# Mutating a nanobody against a Dickeya DUF6678 protein

The starting design is a 116-residue nanobody that sits across a mostly helical face of a DUF6678 family protein from Dickeya. All structures and binding outcomes here come from computer prediction, not from measurement.

Target sequence, possibly a single domain: MNNTKWNEIRQVMVNMPSPPLWKTTALNGYESAPDGEWFYHFNEGGYSDIQYLDVLTNSPEQHAVIGKILSAIHLPGVETPTGYRIFGYADSASSISYL

Starting nanobody: EVQLVESGGGLVQAGGSLGLSCSASGLISEILSIGWYRQAPGKQREFVARIFMNGFTLYADTVKGRFTISRDNAKNTVYLQMNSLKPEDTAVYYCSSLLYTGEEYWGQGTLVTVSS

Structure prediction before any mutation:
């Protein structure tokens, strides 16, 4: 996924009155701690090592709002029990899901 | 409750330009963002553009560089400037408000026809 799409996700979350938590899993397997800061922390170090982003929604209302916006951007990802997972890289060509 | 009224639709030749407007009234303090969607005959409604209350904008890939969404000083009206129009842009264009609660409100739609 390109830097423009990552920046769009970041800006969506910055616009939320109470943004969700996020965490990333890097290509080398490193998992970040959950973080609520999207403006500085999410942009820190760039986006090129993100295997996937987990967006951890904290209410049914936030889940609905974020789902509607992210699906409109047509991002590669899935709905999860705790929110959404957005893929930075395709594992294989055989099962890419889009929101 | 939010009421939305679209205007500005019409017939335009390919390569031409057209501006749409969306006037919002009601519970406008609860609006997170206002967007434009379109539906061509026999197709599913698709996202076009969205503007957030702080001015951040999102566009569908198919319209980037050609369409511009904006908001005036009144904050009750959102505009969609459509340039370099193609026959594929022919659709009914709907304005939508998304409240921070997840509620959505829709306008009646305005028809845009782009002739080749």
């Amino acid at each position: 996924m390109n830097n423009t799409k990552w920046n769009e996700i970041r800006q969506v979350m910055v616009n939320m009155p109470s943004p969700p938590l996020w965490k990333t899993t890097a290509l080398n397997g490193y998992e970040s701690a959950p973080d609520g800061e999207w403006f500085y922390h999410f942009n820190e170090g760039g986006y090129s090592d993100i295997q996937y982003l987990d967006v951890l929604t904290n209410s049914p209302e936030q889940h609905a709002v974020i789902g509607k916006i992210l699906s409109a951007i047509h991002l590669p990802g899935v709905e999860t029990p705790t929110g959404y997972r957005i893929f930075g890289y395709a594992d294989s060509a055989s099962s890419i899901s889009y929101l | 409750e939010v009421q939305l009224v679209e205007s500005g639709g019409g017939l335009v030749q390919a390569g031409g330009s057209l501006g749409l407007s969306c006037s919002a009234s009601g519970l406008i303090s609860e609006i997170l963002s206002i967007g434009w969607y379109r539906q061509a005959p026999g197709k599913q409604r698709e996202f076009v553009a969205r503007i957030f209350m702080n001015g951040f904008t999102l566009y569908a890939d198919t319209v980037k560089g050609r369409f511009t969404i904006s908001r005036d000083n009144a904050k009750n009206t959102v505009y969609l400037q459509m340039n370099s129009l193609k026959p594929e842009d022919t659709a009914v264009y709907y304005c939508s408000s998304l409240l921070y609660t997840g509620e959505e409100y829709w306008g009646q739609g305005t028809l845009v026809t782009v002739s080749s």

Numbering runs sequentially along each chain, with no antibody scheme. In CDR1, L32 rests on target M16. In CDR2, F52 covers target V12, N15 and I69, N54 hydrogen-bonds to target N15, F56 meets target Q11, and L58 lies against target E8 and I73. In CDR3, L98 contacts target K68 and I69, while G102 and E104 also engage that lysine. Framework F47 touches target A72, and framework D61 and K64 form salt bridges with target K5 and E8, respectively.

Each mutant is built from and compared with the working design, the best so far. All mutations are in the nanobody.

## E104A

CDR3's E104 lies against target K68 and forms a salt bridge with it. How should E104A rank against the working design?

Far below it in predicted binding. The mutant has no reliable placement on the target. Alanine loses both reach and charge, suggesting that this starting arrangement depends on the contact with target K68.

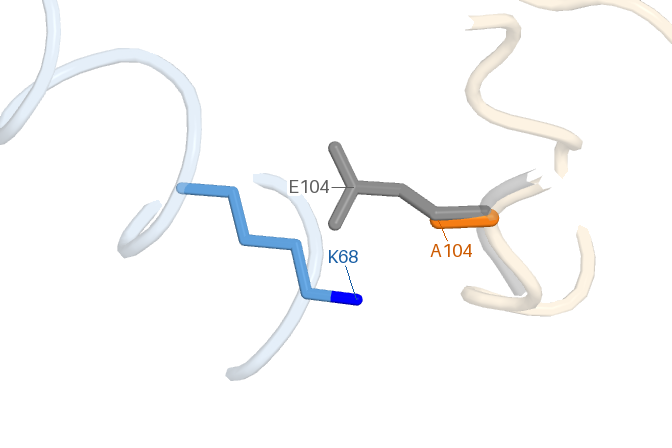
E104A beside target K68, with the old side chain gray, the new one orange and target residues blue. Each close-up shows one of several predicted models, with close polar atoms joined by dashes; the text counts only contacts that most of the models share.

## S33I and F56W

S33 in CDR1 has no consistent target contact, and F56 meets target Q11. Would S33I with F56W be worth keeping?

Yes, predicted binding improves, and this becomes the working design. The pose shifts: W56 spans target N7, E8 and Q11, and I33 grazes target V12 and I73. L32 gains target I69, while F52 loses target N15. CDR2's R50 now meets target E8, though it also nears the like-charged target K5. The broader tryptophan ring plausibly covers more helix, but either mutation could be responsible.

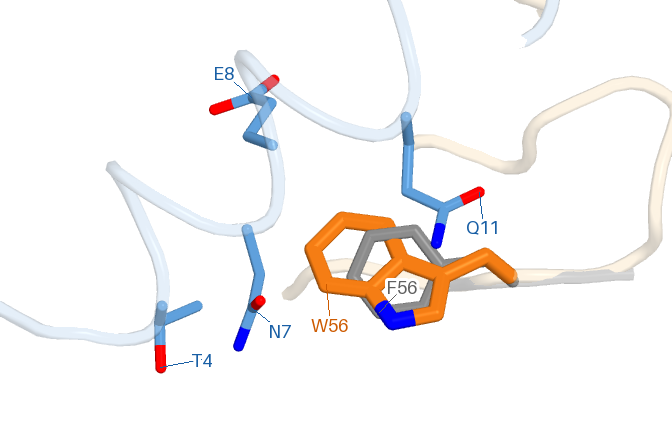
F56W with target T4, N7, E8 and Q11.

## F52T and G102L

F52 now covers target E8, Q11 and V12, while G102 skims target V65, K68 and I69. Could F52T with G102L boost affinity?

No, predicted binding falls sharply, and no dependable pose emerges. Threonine may leave a gap where the ring was, or leucine may crowd the space beside the glycine.

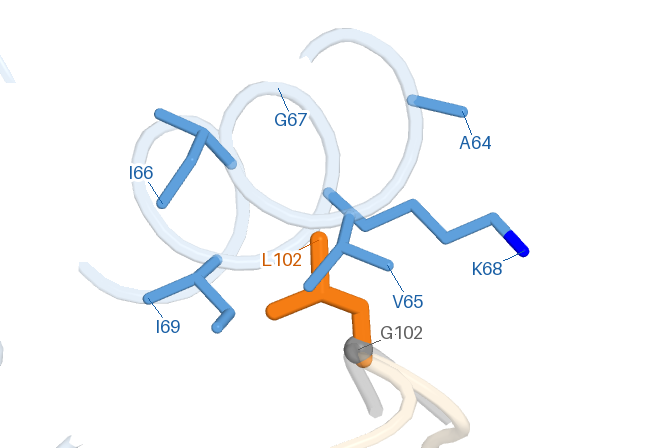
G102L beside the target stretch from A64 to I69.

## L58S and T101N

L58 rests on target T4 and E8, and CDR3's T101 brushes target V65. Is the mutant with L58S and T101N going to bind worse?

No, it is predicted to bind better and becomes the working design. S58 sits against target E8 and hydrogen-bonds to it, while N101 lightly touches target V65 and K68. L32 gains target V12, and CDR3's Y100 gains target N15. A small hydroxyl seems well suited to the carboxylate, although the two mutations' contributions are not separated.

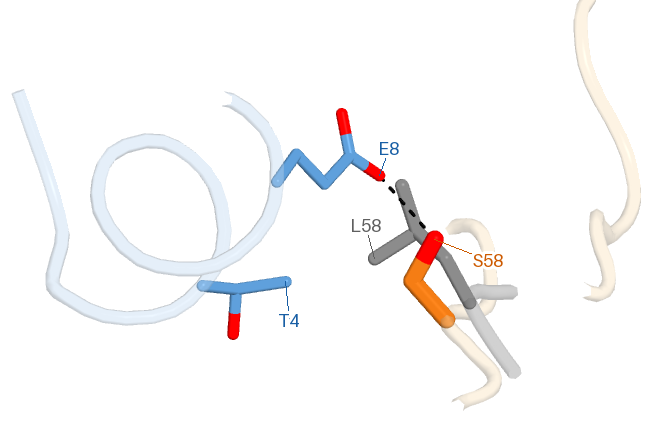
L58S with target T4 and E8.

## S58Y and Y100L

S58 hydrogen-bonds to target E8, and Y100 leans on target N15. Where should S58Y with Y100L rank?

Below the working design in predicted binding. Y58 lies against target T4 and E8 without the hydrogen bond, L100 only brushes target N15, M16, P17, V65 and I69, and L32 loses target V12. The missing bond is a plausible cause, but this pair alone cannot establish that.

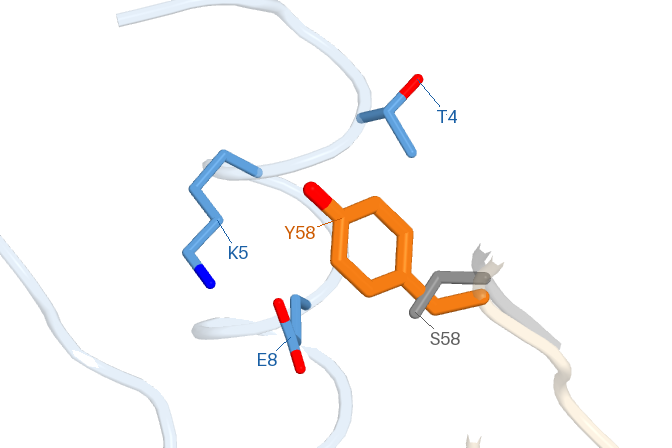
S58Y with target T4, K5 and E8.

## E104L

In the working design, E104 only grazes target A72. Would E104L be worth adopting?

Not especially: predicted binding hardly changes, so E104 stays. L104 makes no lasting contact. The earlier salt bridge to target K68 is already gone, which probably explains why losing the charge now costs so little.

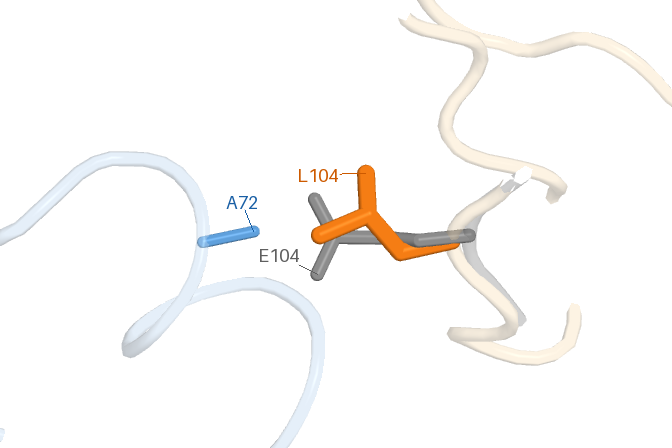
E104L near target A72.

## W56D and Y100I

W56 spans target N7, E8 and Q11, and Y100 contacts target N15. Could W56D with Y100I strengthen binding?

No, it is expected to weaken it greatly. D56 retains only target Q11, and I100 meets target P17. N54 gains contact with target Q11, but R50 and S58 no longer press against target E8. Replacing a broad ring with a short acid near that glutamate may loosen CDR2, though I100 could contribute.

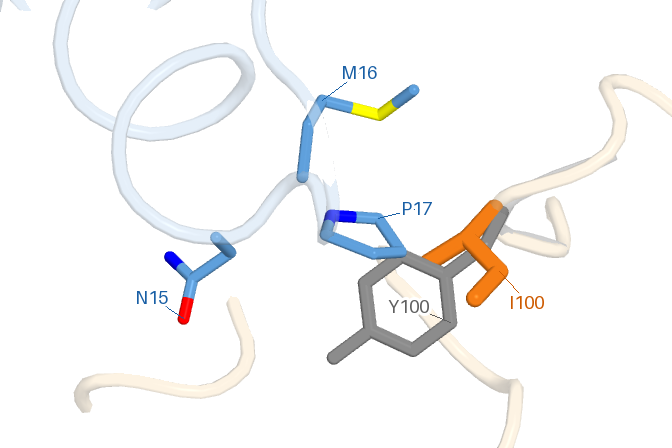
Y100I with target N15, M16 and P17.

## I33G and N101S

I33 grazes target V12 and I73, and N101 skims target V65 and K68. Will I33G with N101S bind worse?

Yes, far worse in the prediction. S101 keeps similar light contacts, but G33 has no stable ones. L32 loses target I69, and R50 moves off target E8 and K5. Isoleucine may brace its neighbors in a way that flexible glycine cannot, although its role is not isolated.

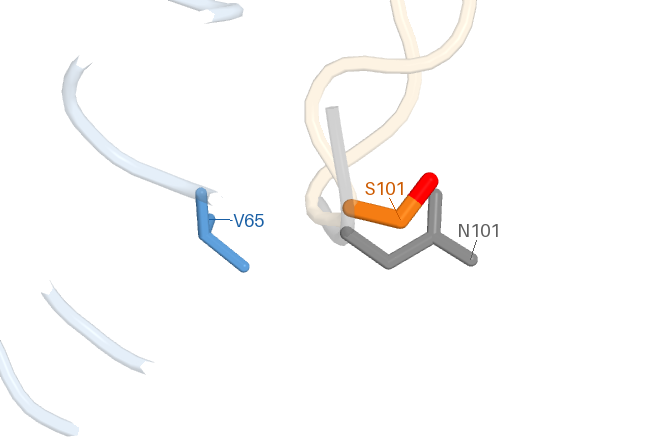
N101S near target V65.

## S58R and G102N

S58 bonds to target E8, and G102 lies lightly against target V65, K68 and I69. How should S58R with G102N rank?

Far below the working design, with no credible predicted pose. Arginine could in principle pair with target E8, but it is long and target K5 is nearby. Asparagine may also need room that position 102 lacks.

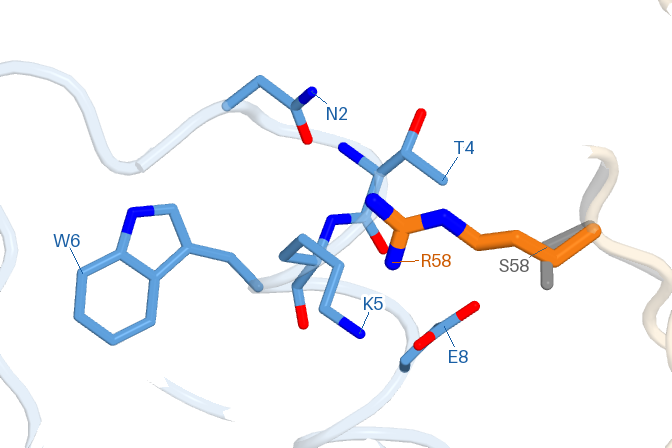
S58R with target N2, T4, K5, W6 and E8.

## I33V and G102F

I33 brushes target V12 and I73, while G102 skims target V65, K68 and I69. Would I33V with G102F be worth keeping?

No, predicted binding drops steeply and the placement becomes uncertain. Valine is a modest trim, so the bulky phenylalanine is the likelier cause. Every replacement of G102 has fared badly, though always alongside another mutation.

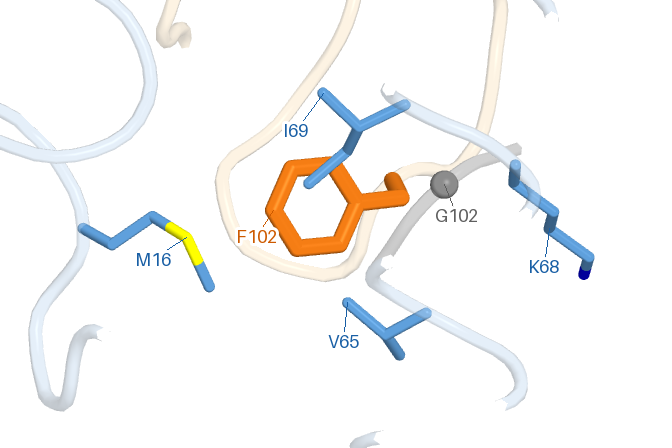
G102F with target M16, V65, K68 and I69.

## N54L

N54 hydrogen-bonds to target Q11 and rests against target N15. Could N54L raise affinity?

No, predicted binding is much weaker, without a trustworthy pose. Leucine is similar in size but its side chain cannot hydrogen-bond, suggesting that this polar patch needs a polar partner.

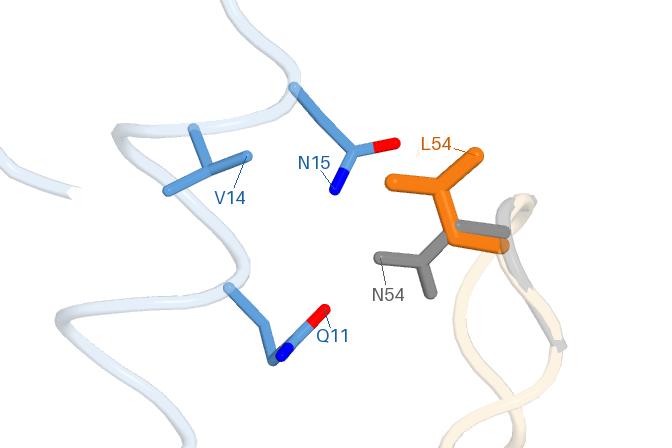
N54L with target Q11, V14 and N15.

## S58D and L99I

S58 bonds to target E8, and CDR3's L99 just reaches target I69. Is S58D with L99I going to bind worse?

Yes, it is predicted to be far worse and finds no settled pose. Aspartate probably repels target E8, although isoleucine's different branching could also disturb CDR3.

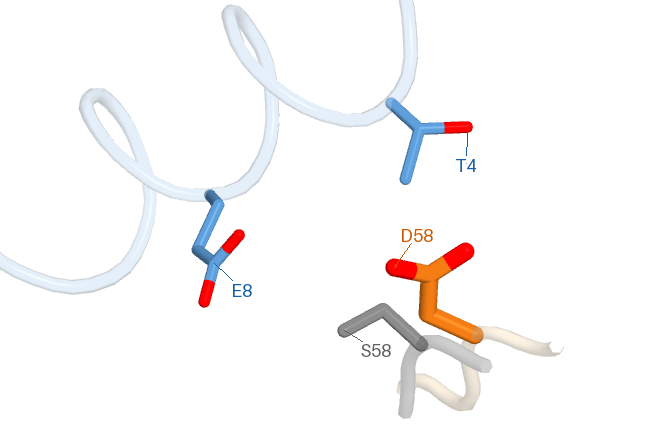
S58D with target T4 and E8.

## S58E

Here only S58, the hydrogen-bond partner of target E8, changes. Where should S58E rank?

Far below the working design in predicted binding, with no reliable placement. An acid at this position is enough to do the damage, probably because it replaces a hydrogen bond with charge repulsion.

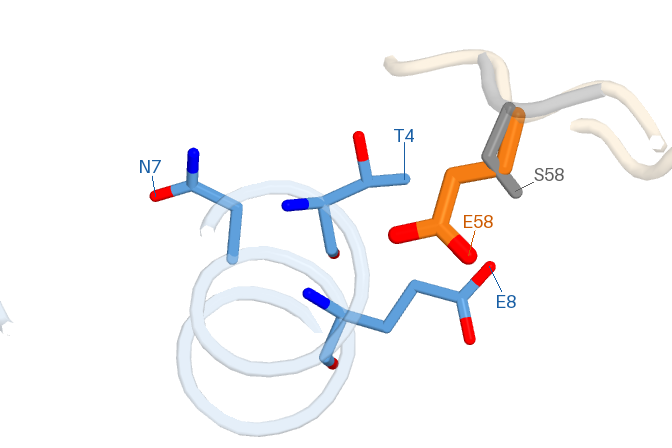
S58E with target T4, N7 and E8.

## Y100H

Y100 leans on target N15. Would Y100H be worth adopting?

No, predicted binding declines. H100 contacts target P17 instead, as I100 did. The smaller, polar ring may be a poorer match for this partly nonpolar edge of the site.

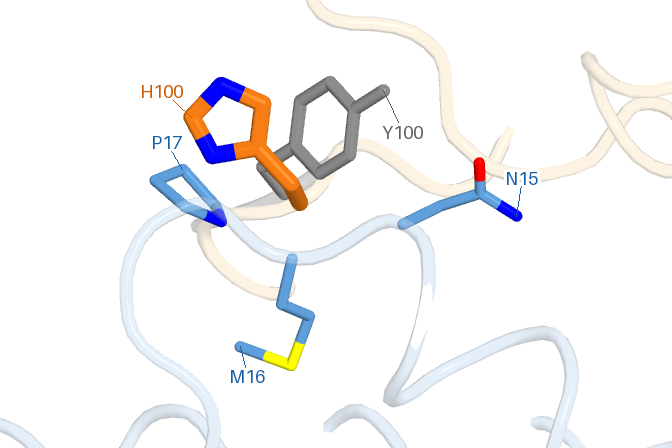
Y100H with target N15, M16 and P17.

## Y100L

Y100, resting on target N15, now changes to leucine with S58 intact. Could Y100L boost affinity?

Yes, predicted binding improves, and this becomes the working design. L100 brushes target N15, M16, P17, V65 and I69. Leucine's shape may suit this largely hydrophobic group, although such light contacts do not fully explain the gain. The result also points to S58Y as the liability in the earlier pairing.

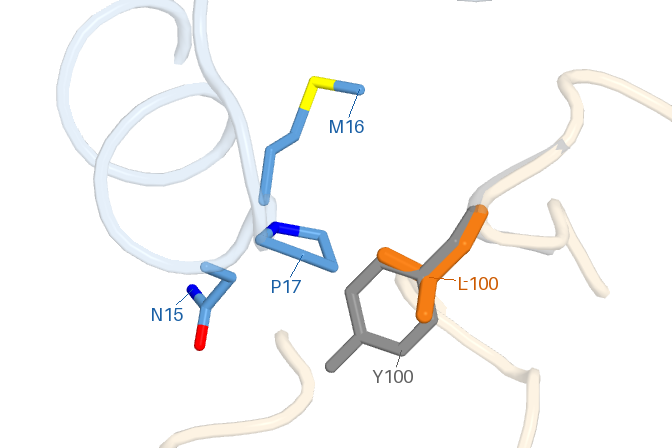
Y100L with target N15, M16 and P17.

## L32F and F52V

L32 nestles against target V12, N15 and I69, and F52 covers target E8, Q11 and V12. Will L32F with F52V bind worse?

Yes, predicted binding is far poorer and no convincing pose forms. Both residues share target V12, and enlarging one apparently cannot compensate for shrinking the other. Either change might spoil the fit alone.

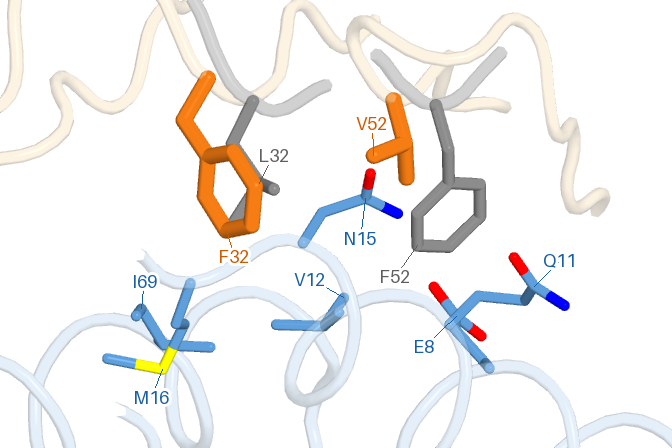
L32F and F52V with target E8, Q11, V12, N15, M16 and I69.

## S58A and E104V

S58 hydrogen-bonds to target E8, and E104 grazes target A72. How should S58A with E104V rank?

Below the working design in predicted binding. A58 still touches target E8 but cannot make the side-chain bond, and V104 has no regular contact. Since position 104 tolerated leucine, the missing hydroxyl is the likelier explanation.

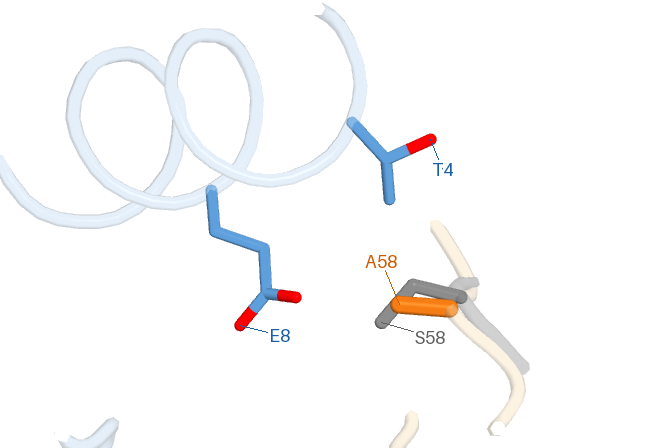
S58A with target T4 and E8.

## R50W and L98Q

R50 forms a salt bridge with target E8, touches target I73 and sits near target K5. L98 lies against target I69 and A72. Would R50W with L98Q be worth keeping?

No, predicted binding falls heavily and the pose is unresolved. The pair removes a complementary charge and puts a polar amide on a hydrophobic patch, and either could be costly.

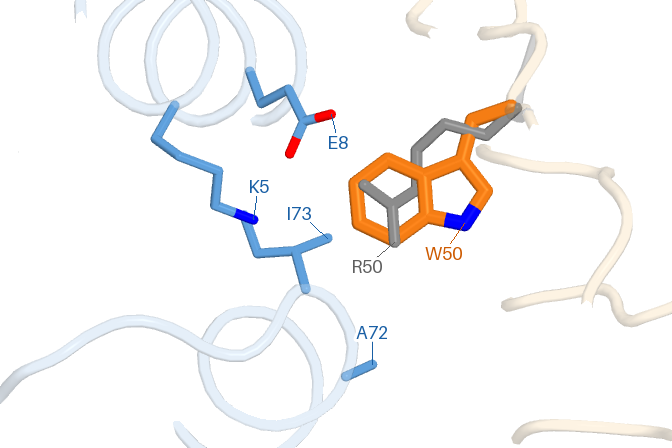
R50W with target K5, E8, A72 and I73.

## M53H and S58K

CDR2's M53 skims target N15, and S58 bonds to target E8. Could M53H with S58K strengthen binding?

No, it is expected to weaken it. H53 still skims target N15. K58 touches target T4 and forms a salt bridge with target E8, but approaches positive target K5. R50 moves off target E8 and K5, and L32 loses target V12. Lysine may simply displace arginine from the same acid, though H53's effect is not separated.

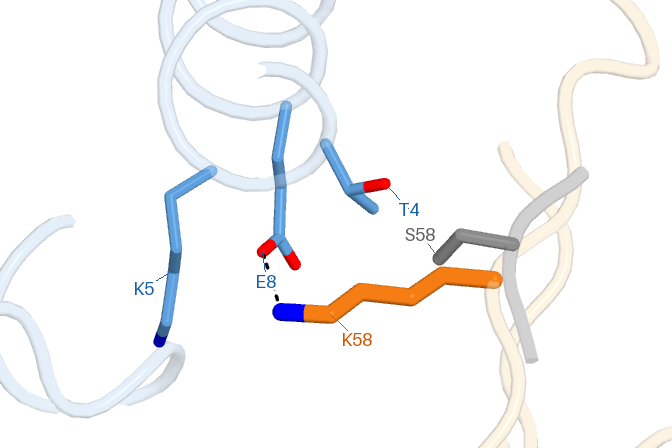
S58K with target T4, K5 and E8.

## What the target wants

The best design carries S33I, F56W, L58S, Y100L and T101N. It is predicted to bind far better than the start, with moderate confidence in its interface.

Final nanobody: EVQLVESGGGLVQAGGSLGLSCSASGLISEILIIGWYRQAPGKQREFVARIFMNGWTSYADTVKGRFTISRDNAKNTVYLQMNSLKPEDTAVYYCSSLLLNGEEYWGQGTLVTVSS

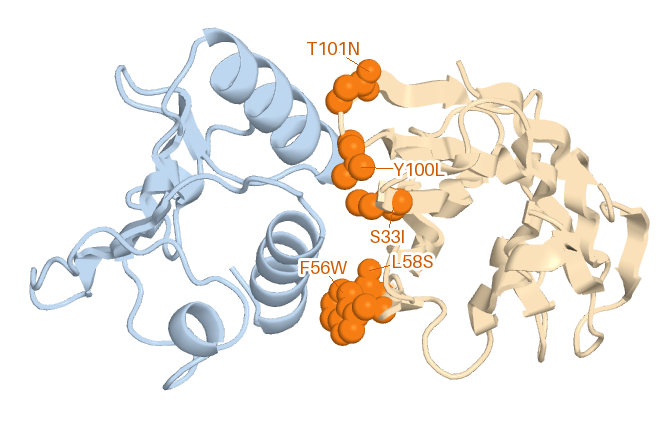
The final complex, with the target pale blue, the nanobody pale orange and side chains that differ from the start as orange spheres.

The predictions favor a binder that surrounds target E8 with an arginine at position 50, a small hydroxyl at 58, and aromatic rings at 52 and 56 that also cover target Q11. Position 54 needs hydrogen bonding to target Q11 and N15. Leucines at 32 and 98 suit the hydrophobic patch of target V12, I69 and A72, with isoleucine at 33 and leucine at 100 making lighter contacts. Several of these preferences rest on paired mutations, so they remain tentative.

The predictions argue against acidic or bulky residues at 58, leucine at 54 and histidine at 100. Less directly, they discourage shrinking 33, 52 or 56, or enlarging G102. Position 104 appears to matter chiefly when the pose lets it pair with target K68.